# Editing a nanobody against a SpoU-type methyltransferase

The target is a bacterial tRNA/rRNA methyltransferase SpoU type domain-containing protein.

Target sequence: MNKNTVVILDNIRSRENVGSIFRTSDAVGVKKIYLCGITPTPAVQFSISNFQFSKQSKKTDKIAKTALGAEKWVPWEYHKQTWRLIEQLKKEGYKIVALEKTRNAEDIFGFKSKSKVALIVGNEVNGLSPETLKRSHKIVAIPQYGQKESLNVAVAFGIATYLIVHNHY

Starting nanobody, numbered sequentially along the chain: QVQLAETGGGLVQPGGARTLSCAASESAFNIVVMGWYRQAPGKPRELVAEISNRGKIDYGDSLKGRFTISRDNAANTVNLQMNNLAPEDTALYYCNAHVYKDGGITDYWGQGTQVTVSS

Predicted complex (target, then binder):
């Protein structure tokens, strides 16, 4: 299991996509998930050590539906401002890698890093903000050969995360 | 090398409008962010507006609503429509571009175009 990779969800809108990302992150062995900006968070859970267990501590939400319990195992935290988190992670020695479709982006299949990696995935509609892009060290893309413009963000995340973890020096 | 050519500056009366335009050179590059900054005499340079390759826009704090940025990726140009100009908008306006090339991001700046709002 590789613990050199953290992930940043920069303004993801869909609870289902967040839940899928949690499930994939557990399978890959991602160290931590950072939920940023408008990204929804898992439901707050009460500690049953101090409360009656019959009290409903978990409400129905679409993150739990698609995460299938992974949200309880993968460490996560929320940050309102993605750029502040990026600067903190740089100080901790992370290489900031943005998953974004650009003309000169590096092909993810060949990407390798000696440094631990913070992988950023962005909004389903508009991608990554200018502030996030400017602060990234590397921009990687998944090659696309078909007619569609983009992959679903949870699918793109899965491909990229497995490749980064697999290709680590 | 990316060169940025700015046009549209000049003298304008209060309440007037201006459109600034910036074109990137024909050099092969991938511009992930384009935008405008401004610097008034004695003040630090500040963000006016910037736009990503996928159209995500950030405006400077109090400038939203009066200024509109747009981008043509095929032409590698960015435009800034400025409306209801006031003397406090007098500044040197700089085009800026962030380019992902050779495994890294480098920013480039234009020489600046002066906008002067007469009082």
């Amino acid at each position: 299991m590789n613990k050199n990779t953290v992930v940043i969800l920069d303004n993801i809108r869909s609870r289902e996509n967040v839940g899928s990302i949690f499930r994939t992150s557990d399978a890959v062995g991602v160290k931590k998930i950072y939920l940023c900006g408008i990204t929804p968070t898992p439901a707050v859970q009460f500690s049953i050590s101090n409360f009656q267990f019959s009290k409903q501590s978990k409400k129905t939400d679409k993150i739990a539906k698609t995460a299938l319990g992974a949200e309880k195992w993968v460490p996560w935290e929320y940050h309102k401002q993605t750029w502040r988190l990026i600067e903190q992670l740089k100080k901790e020695g992370y290489k900031i890698v943005a998953l974004e479709k650009t003309r000169n982006a590096e092909d993810i299949f060949g990407f390798k890093s000696k440094s631990k990696v913070a992988l950023i995935v962005g909004n389903e509609v508009n991608g990554l903000s200018p502030e996030t892009l400017k602060r990234s060290h590397k921009i990687v893309a998944i090659p696309q050969y078909g007619q569609k413009e983009s992959l679903n963000v949870a699918v793109a995340f899965g491909i990229a995360t497995y490749l980064i973890v697999h290709n680590h020096y | 090398q990316v060169q940025l050519a700015e046009t549209g500056g000049g003298l304008v009366q209060p309440g007037g409008a201006r459109t600034l335009s910036c074109a990137a050179s024909e050099s092969a590059f991938n511009i992930v962010v384009m935008g405008w900054y401004r610097q008034a005499p004695g003040k630090p340079r500040e963000l006016v507006a910037e736009i990503s390759n996928r159209g995500k826009i950030d405006y400077g704090d109090s400038l939203k609503g009066r200024f509109t940025i747009s981008r043509d990726n095929a032409a590698n140009t960015v435009n800034l429509q400025m409306n209801n100009l006031a003397p406090e908008d007098t500044a040197l306006y700089y085009c800026n571009a962030h380019v992902y090339k050779d495994g890294g991001i480098t920013d480039y700046w234009g020489q600046g175009t002066q906008v002067t709002v007469s009082s």

All structures and binding changes here are computed predictions, not laboratory measurements.

## CDR2 and the target surface around P130

The binder's K56, in CDR2, lies against the target's N126, S129 and P130. What does K56G do?

It brings a large predicted loss, so the starting design remains the incumbent. No reliable pose emerges. Glycine removes the side chain and loosens the backbone, but there are no contacts to show whether either matters.

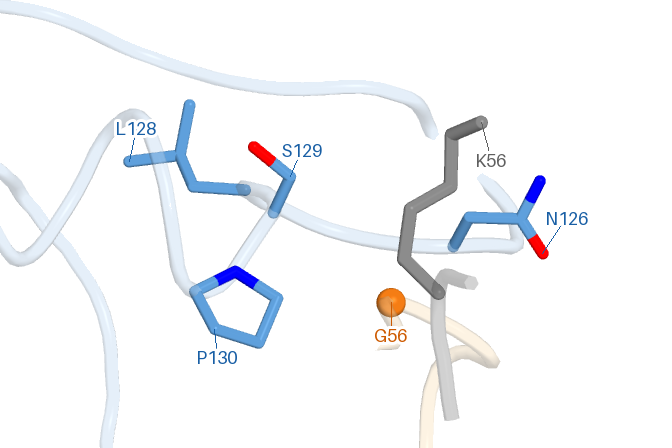
K56G near the target's N126, S129 and P130, with the old side chain gray, the new one orange and target residues blue. Only one of the repeated predictions is pictured each time, with dashes for its possible hydrogen bonds; some don't hold up in repeat predictions, and the text doesn't count them.

R54 in CDR2 forms a salt bridge with the target's E100, touches N126 and G127, and hydrogen-bonds to the V125 backbone. The backbone of G103 in CDR3 hydrogen-bonds to the target's K138. How does R54K+G103P fare?

This design is expected to be a much weaker binder and is dropped. It cannot be placed confidently on the target. Lysine may miss arginine's hydrogen bonds, or proline may distort CDR3; this round cannot separate the two.

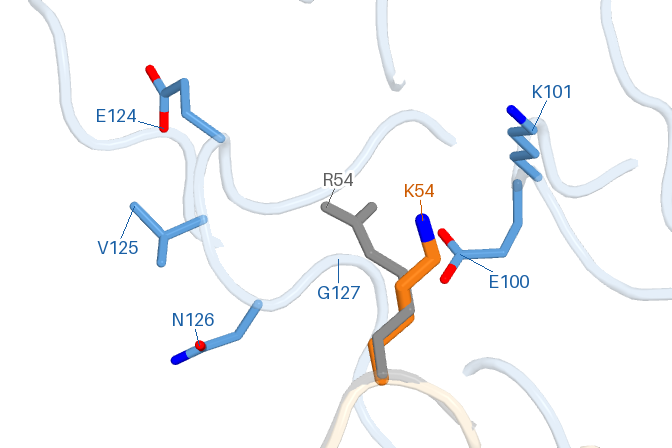
R54K beside the target's E100, V125, N126 and G127.

D58 in CDR2 rests on the target's P130, close to the similarly negative E131. What follows from reversing its charge with D58R?

Predicted binding is essentially unchanged, and the incumbent stays. R58 makes a salt bridge with the target's E131 but sits near its positive K134, while the binder's N30, V32 and Y100 each lose a contact. These effects may cancel.

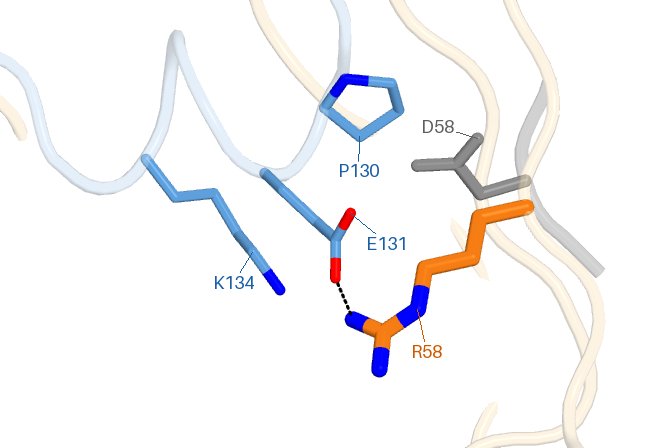
D58R with the target's P130, E131 and K134.

What if D58F puts an aromatic ring in place of that same aspartate on the target's P130?

The result is a predicted loss, and the edit is discarded. F58 lies against the target's E131 instead of P130. A nonpolar ring is probably a poor partner for a carboxylate, even with the repulsion gone.

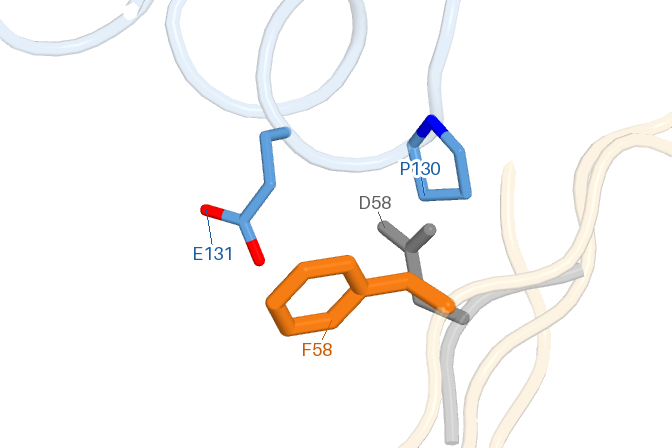
D58F with the target's P130 and E131.

## CDR1, CDR2 and the target helix

V33 in CDR1 nestles against P130 and L133 on a target helix. How does the design respond to V33A?

The predicted loss is large, so valine stays. No dependable pose is found, but alanine is plausibly too short to fill the space against this hydrophobic patch.

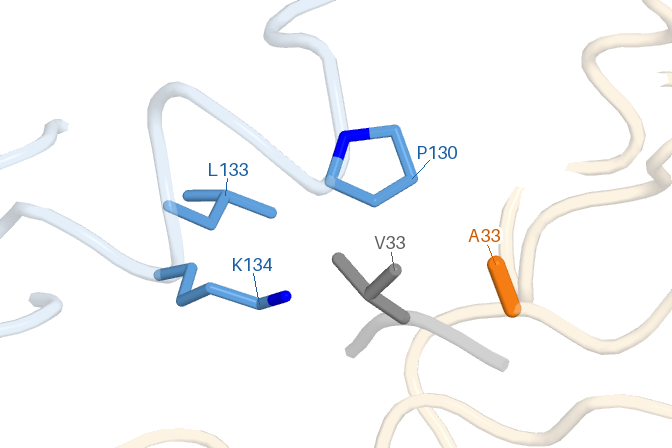
V33A facing the target's P130, L133 and K134.

F29 in CDR1 only grazes the target's R103, while the binder's K56 lies on the target's N126, S129 and P130. What comes of F29L+K56G?

The pair gives a predicted gain and becomes the incumbent. L29 still just brushes the target's R103, and G56 hardly reaches N126 and P130. The binder's A28 gains a backbone hydrogen bond to the target's N104, while its Y100 loses contact with A105 and a hydrogen bond to I139. Since K56G alone gives a large predicted loss, F29L makes the difference when glycine is present. It may reshape CDR1, though the contacts do not explain the reversal.

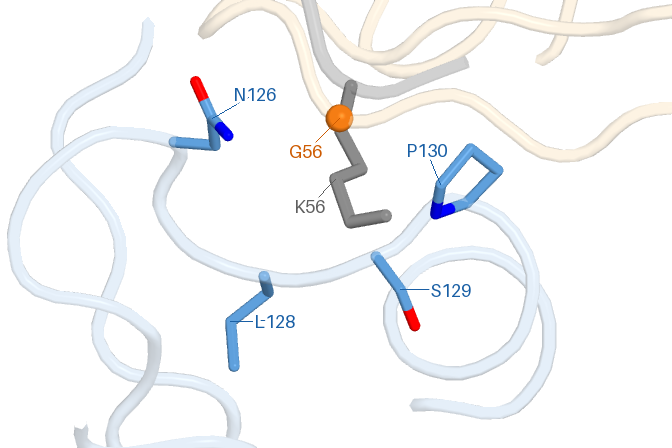
K56G beside the target's N126, L128, S129 and P130.

With L29 and G56 in place, the binder's D58 still touches the target's P130 near E131. What does D58R do in this setting?

It is expected to make a stronger binder, and the incumbent now carries F29L+K56G+D58R. R58 again pairs with the target's E131 near K134. The binder's Y100 recovers both lost contacts, although A28 gives up its hydrogen bond and V32 leaves the target's I139. Turning repulsion into attraction probably helps, but the earlier neutral round suggests that the benefit depends on how the other loops sit.

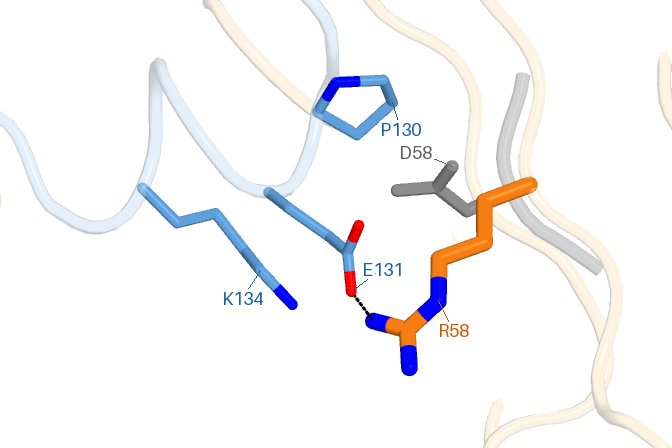
D58R near the target's P130, E131 and K134.

The incumbent's V33 touches the target's P130, L133 and K134. What is the effect of lengthening it with V33L?

A large predicted loss leaves the incumbent in place. L33 keeps the target's P130 and K134 but misses L133, and the binder's S52 comes off P130. The longer side chain may hold the helix away.

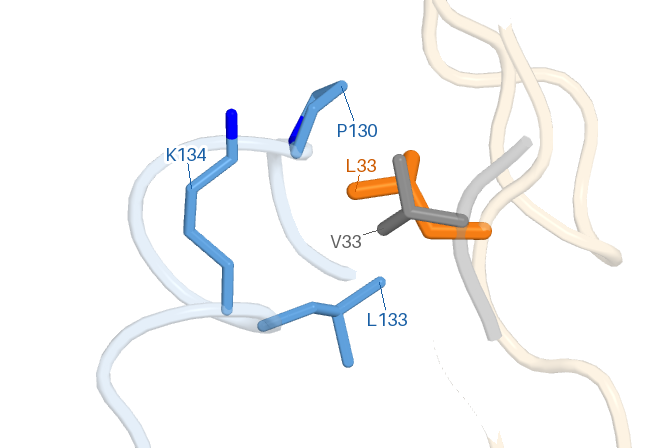
V33L facing the target's P130, L133 and K134.

E50 in CDR2 touches the target's P130 and forms a salt bridge with K134. How does E50T compare?

It is expected to be a far weaker binder and is set aside. T50 still touches P130, but the salt bridge disappears. Short, neutral threonine cannot balance the target's lysine, which likely explains the result.

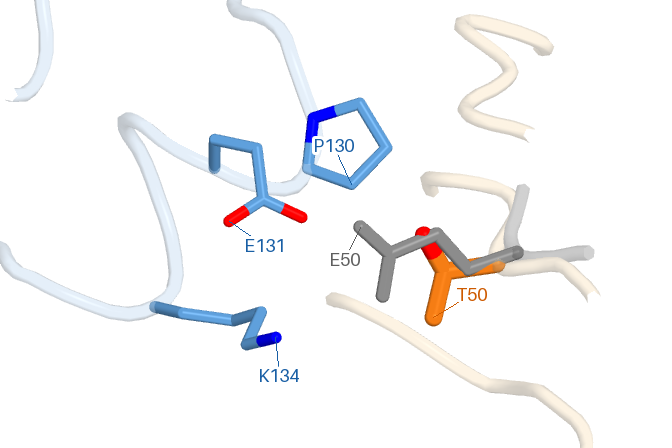
E50T with the target's P130, E131 and K134.

V32 in CDR1 sits against the target's T102 and L133. What happens when V32I adds a carbon?

Predicted binding holds about level, so valine is retained. I32 keeps the target's L133 and trades T102 for I139, which the binder's I105 stops touching. Packing seems to be redistributed with little net benefit.

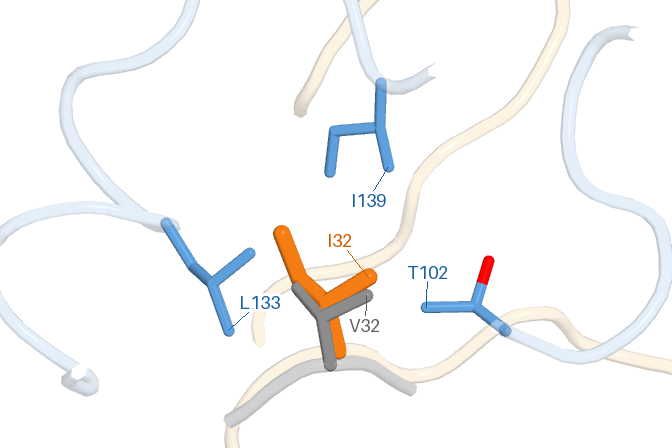
V32I among the target's T102, L133 and I139.

## The target loop around N126 and the adjoining helix

In CDR2, G56 scarcely meets the target's N126 and P130, and R58 pairs with its E131. Where does G56R+R58K lead?

It leads to a predicted loss, and neither edit is kept. Yet R56 touches the target's N126, L128 and S129 and hydrogen-bonds to the G127 backbone, while K58 preserves the salt bridge. These richer contacts do not explain the outcome, and neither edit can be singled out.

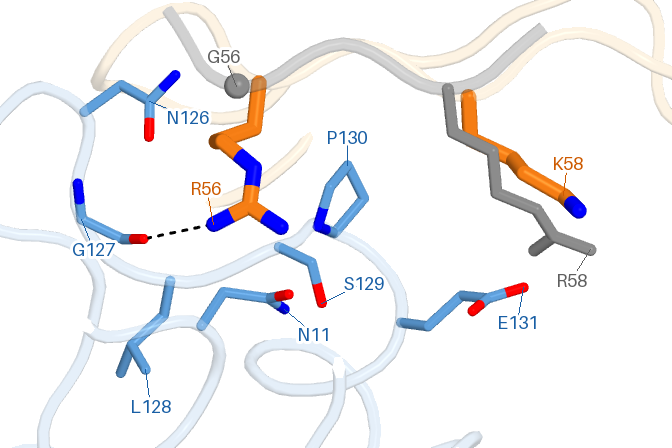
G56R+R58K with the target's N126, G127, L128, S129 and E131.

The binder's R54 pairs with the target's E100 and engages its loop from V125 to G127. What does the shorter, neutral side chain of R54N do?

A much weaker binder is expected, so arginine stays. N54 hydrogen-bonds to the target's E100 and to the N126 and L128 backbones, but the salt bridge is gone. The binder's N53 also loses its bond to the target's K101, and V33 leaves L133. Hydrogen bonds apparently cannot replace arginine's charge and reach.

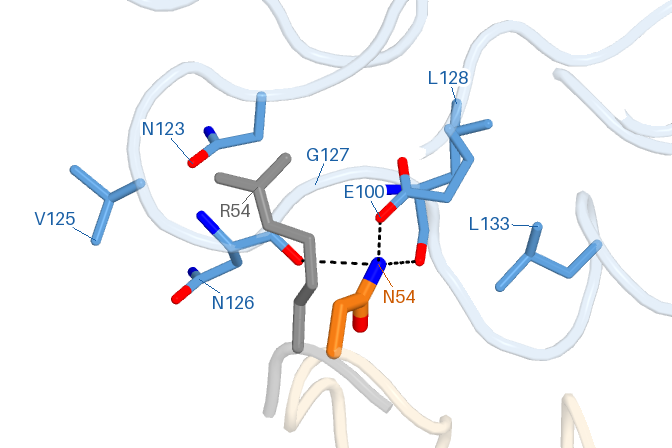
R54N near the target's E100, V125, N126 and L128.

V33I retains valine's branching near the backbone, where CDR1 meets the target's P130, L133 and K134. How does this round turn out?

There is a predicted loss, milder than with leucine, and the incumbent stands. I33 keeps the same partners, but the binder's S52 again loses the target's P130. Together with the alanine result, this suggests a space closely sized for valine.

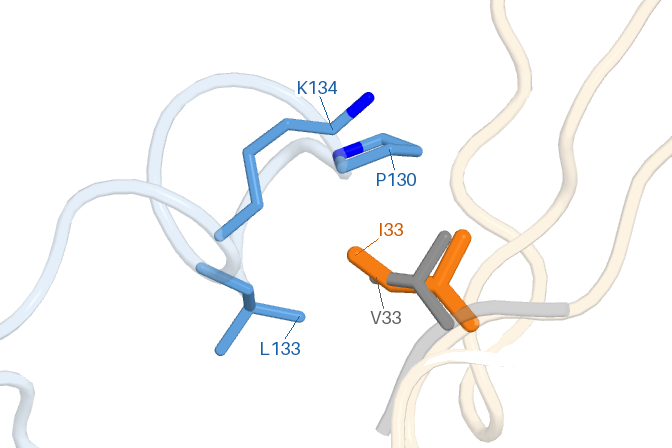
V33I facing the target's P130, L133 and K134.

Besides its polar bonds, the binder's R54 lies against the target's E100, N126 and G127. What happens with the hydrophobic edit R54I?

The predicted loss is large, and the edit is rejected. I54 touches the target's E100, G127 and L133 without the salt bridge or the V125 hydrogen bond, and the binder's N53 again lets go of K101. As with asparagine, the missing long, positive side chain is the likely cause.

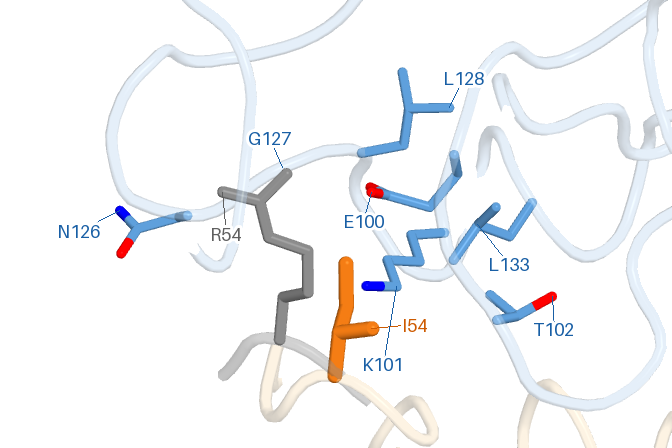
R54I near the target's E100, N126, G127 and L133.

## CDR3 at the target strand, CDR2 at the helix

In CDR3, Y100 contacts the target's N104, A105, K138 and I139 and hydrogen-bonds to the I139 backbone, while G104 skims the target's H137. What does Y100F+G104Y yield?

It yields a large predicted loss and is not carried forward. F100 touches only the target's I139, Y104 finds no lasting partner, and the binder's G103 loses its bond to K138. The missing hydroxyl may unseat the ring, or replacing glycine may bend the loop; their shares are unknown.

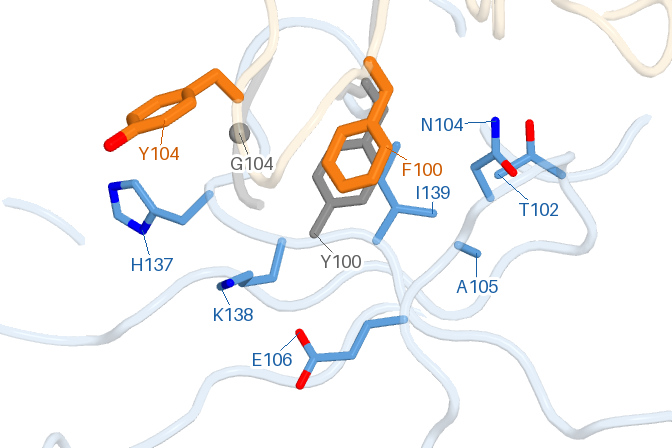
Y100F+G104Y with the target's N104, A105, H137, K138 and I139.

In CDR2, S52 rests on the target's P130, and R58 forms its salt bridge with E131. How does S52I+R58Y perform?

It is expected to be a much weaker binder, so the incumbent is unchanged. I52 touches the target's P130 and L133, and Y58 moves onto P130, leaving E131 near the binder's negative E50. The binder's R54 also loses the target's V125 and N126. Crowding at position 52, lost charge at 58, or both could be responsible.

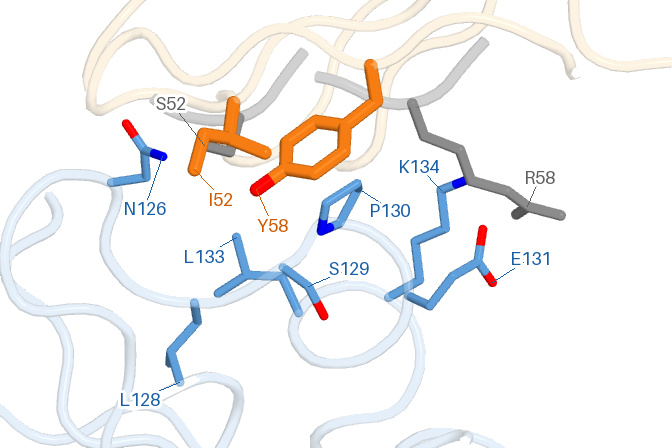
S52I+R58Y with the target's N126, P130, E131 and L133.

## The whole interface

The best design carries F29L+K56G+D58R. It is expected to be a much stronger binder than the start, with moderate confidence in its modelled interface.

Final sequence: QVQLAETGGGLVQPGGARTLSCAASESALNIVVMGWYRQAPGKPRELVAEISNRGGIRYGDSLKGRFTISRDNAANTVNLQMNNLAPEDTALYYCNAHVYKDGGITDYWGQGTQVTVSS

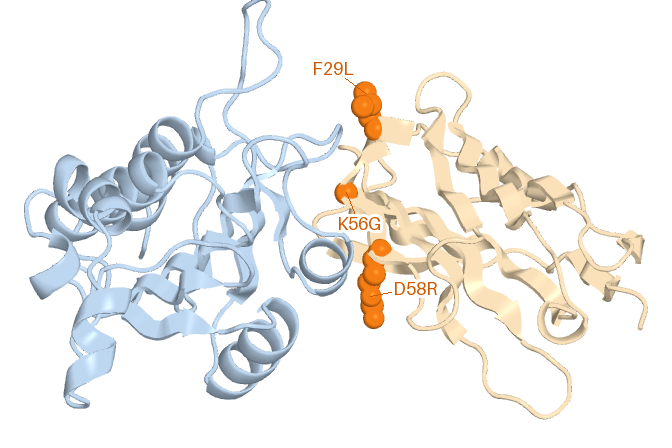
The final complex, with the target pale blue, the binder pale orange and side chains that differ from the start as orange spheres.

The predictions favor a binder that matches the target's charges: arginine at 54 for E100, glutamate at 50 for K134 and, alongside L29 and G56, arginine at 58 for E131. At binder position 33 they favor valine, which appears to fit the target's P130 and L133 closely, while position 32 accepts valine or isoleucine. They also support keeping the binder's small S52, the ring and hydroxyl of Y100, and the glycines at 103 and 104, though that evidence comes only from paired edits.

They disfavor neutral replacements at binder positions 50 and 54, smaller or larger side chains at 33, an aromatic ring at 58, and glycine at 56 without leucine at 29.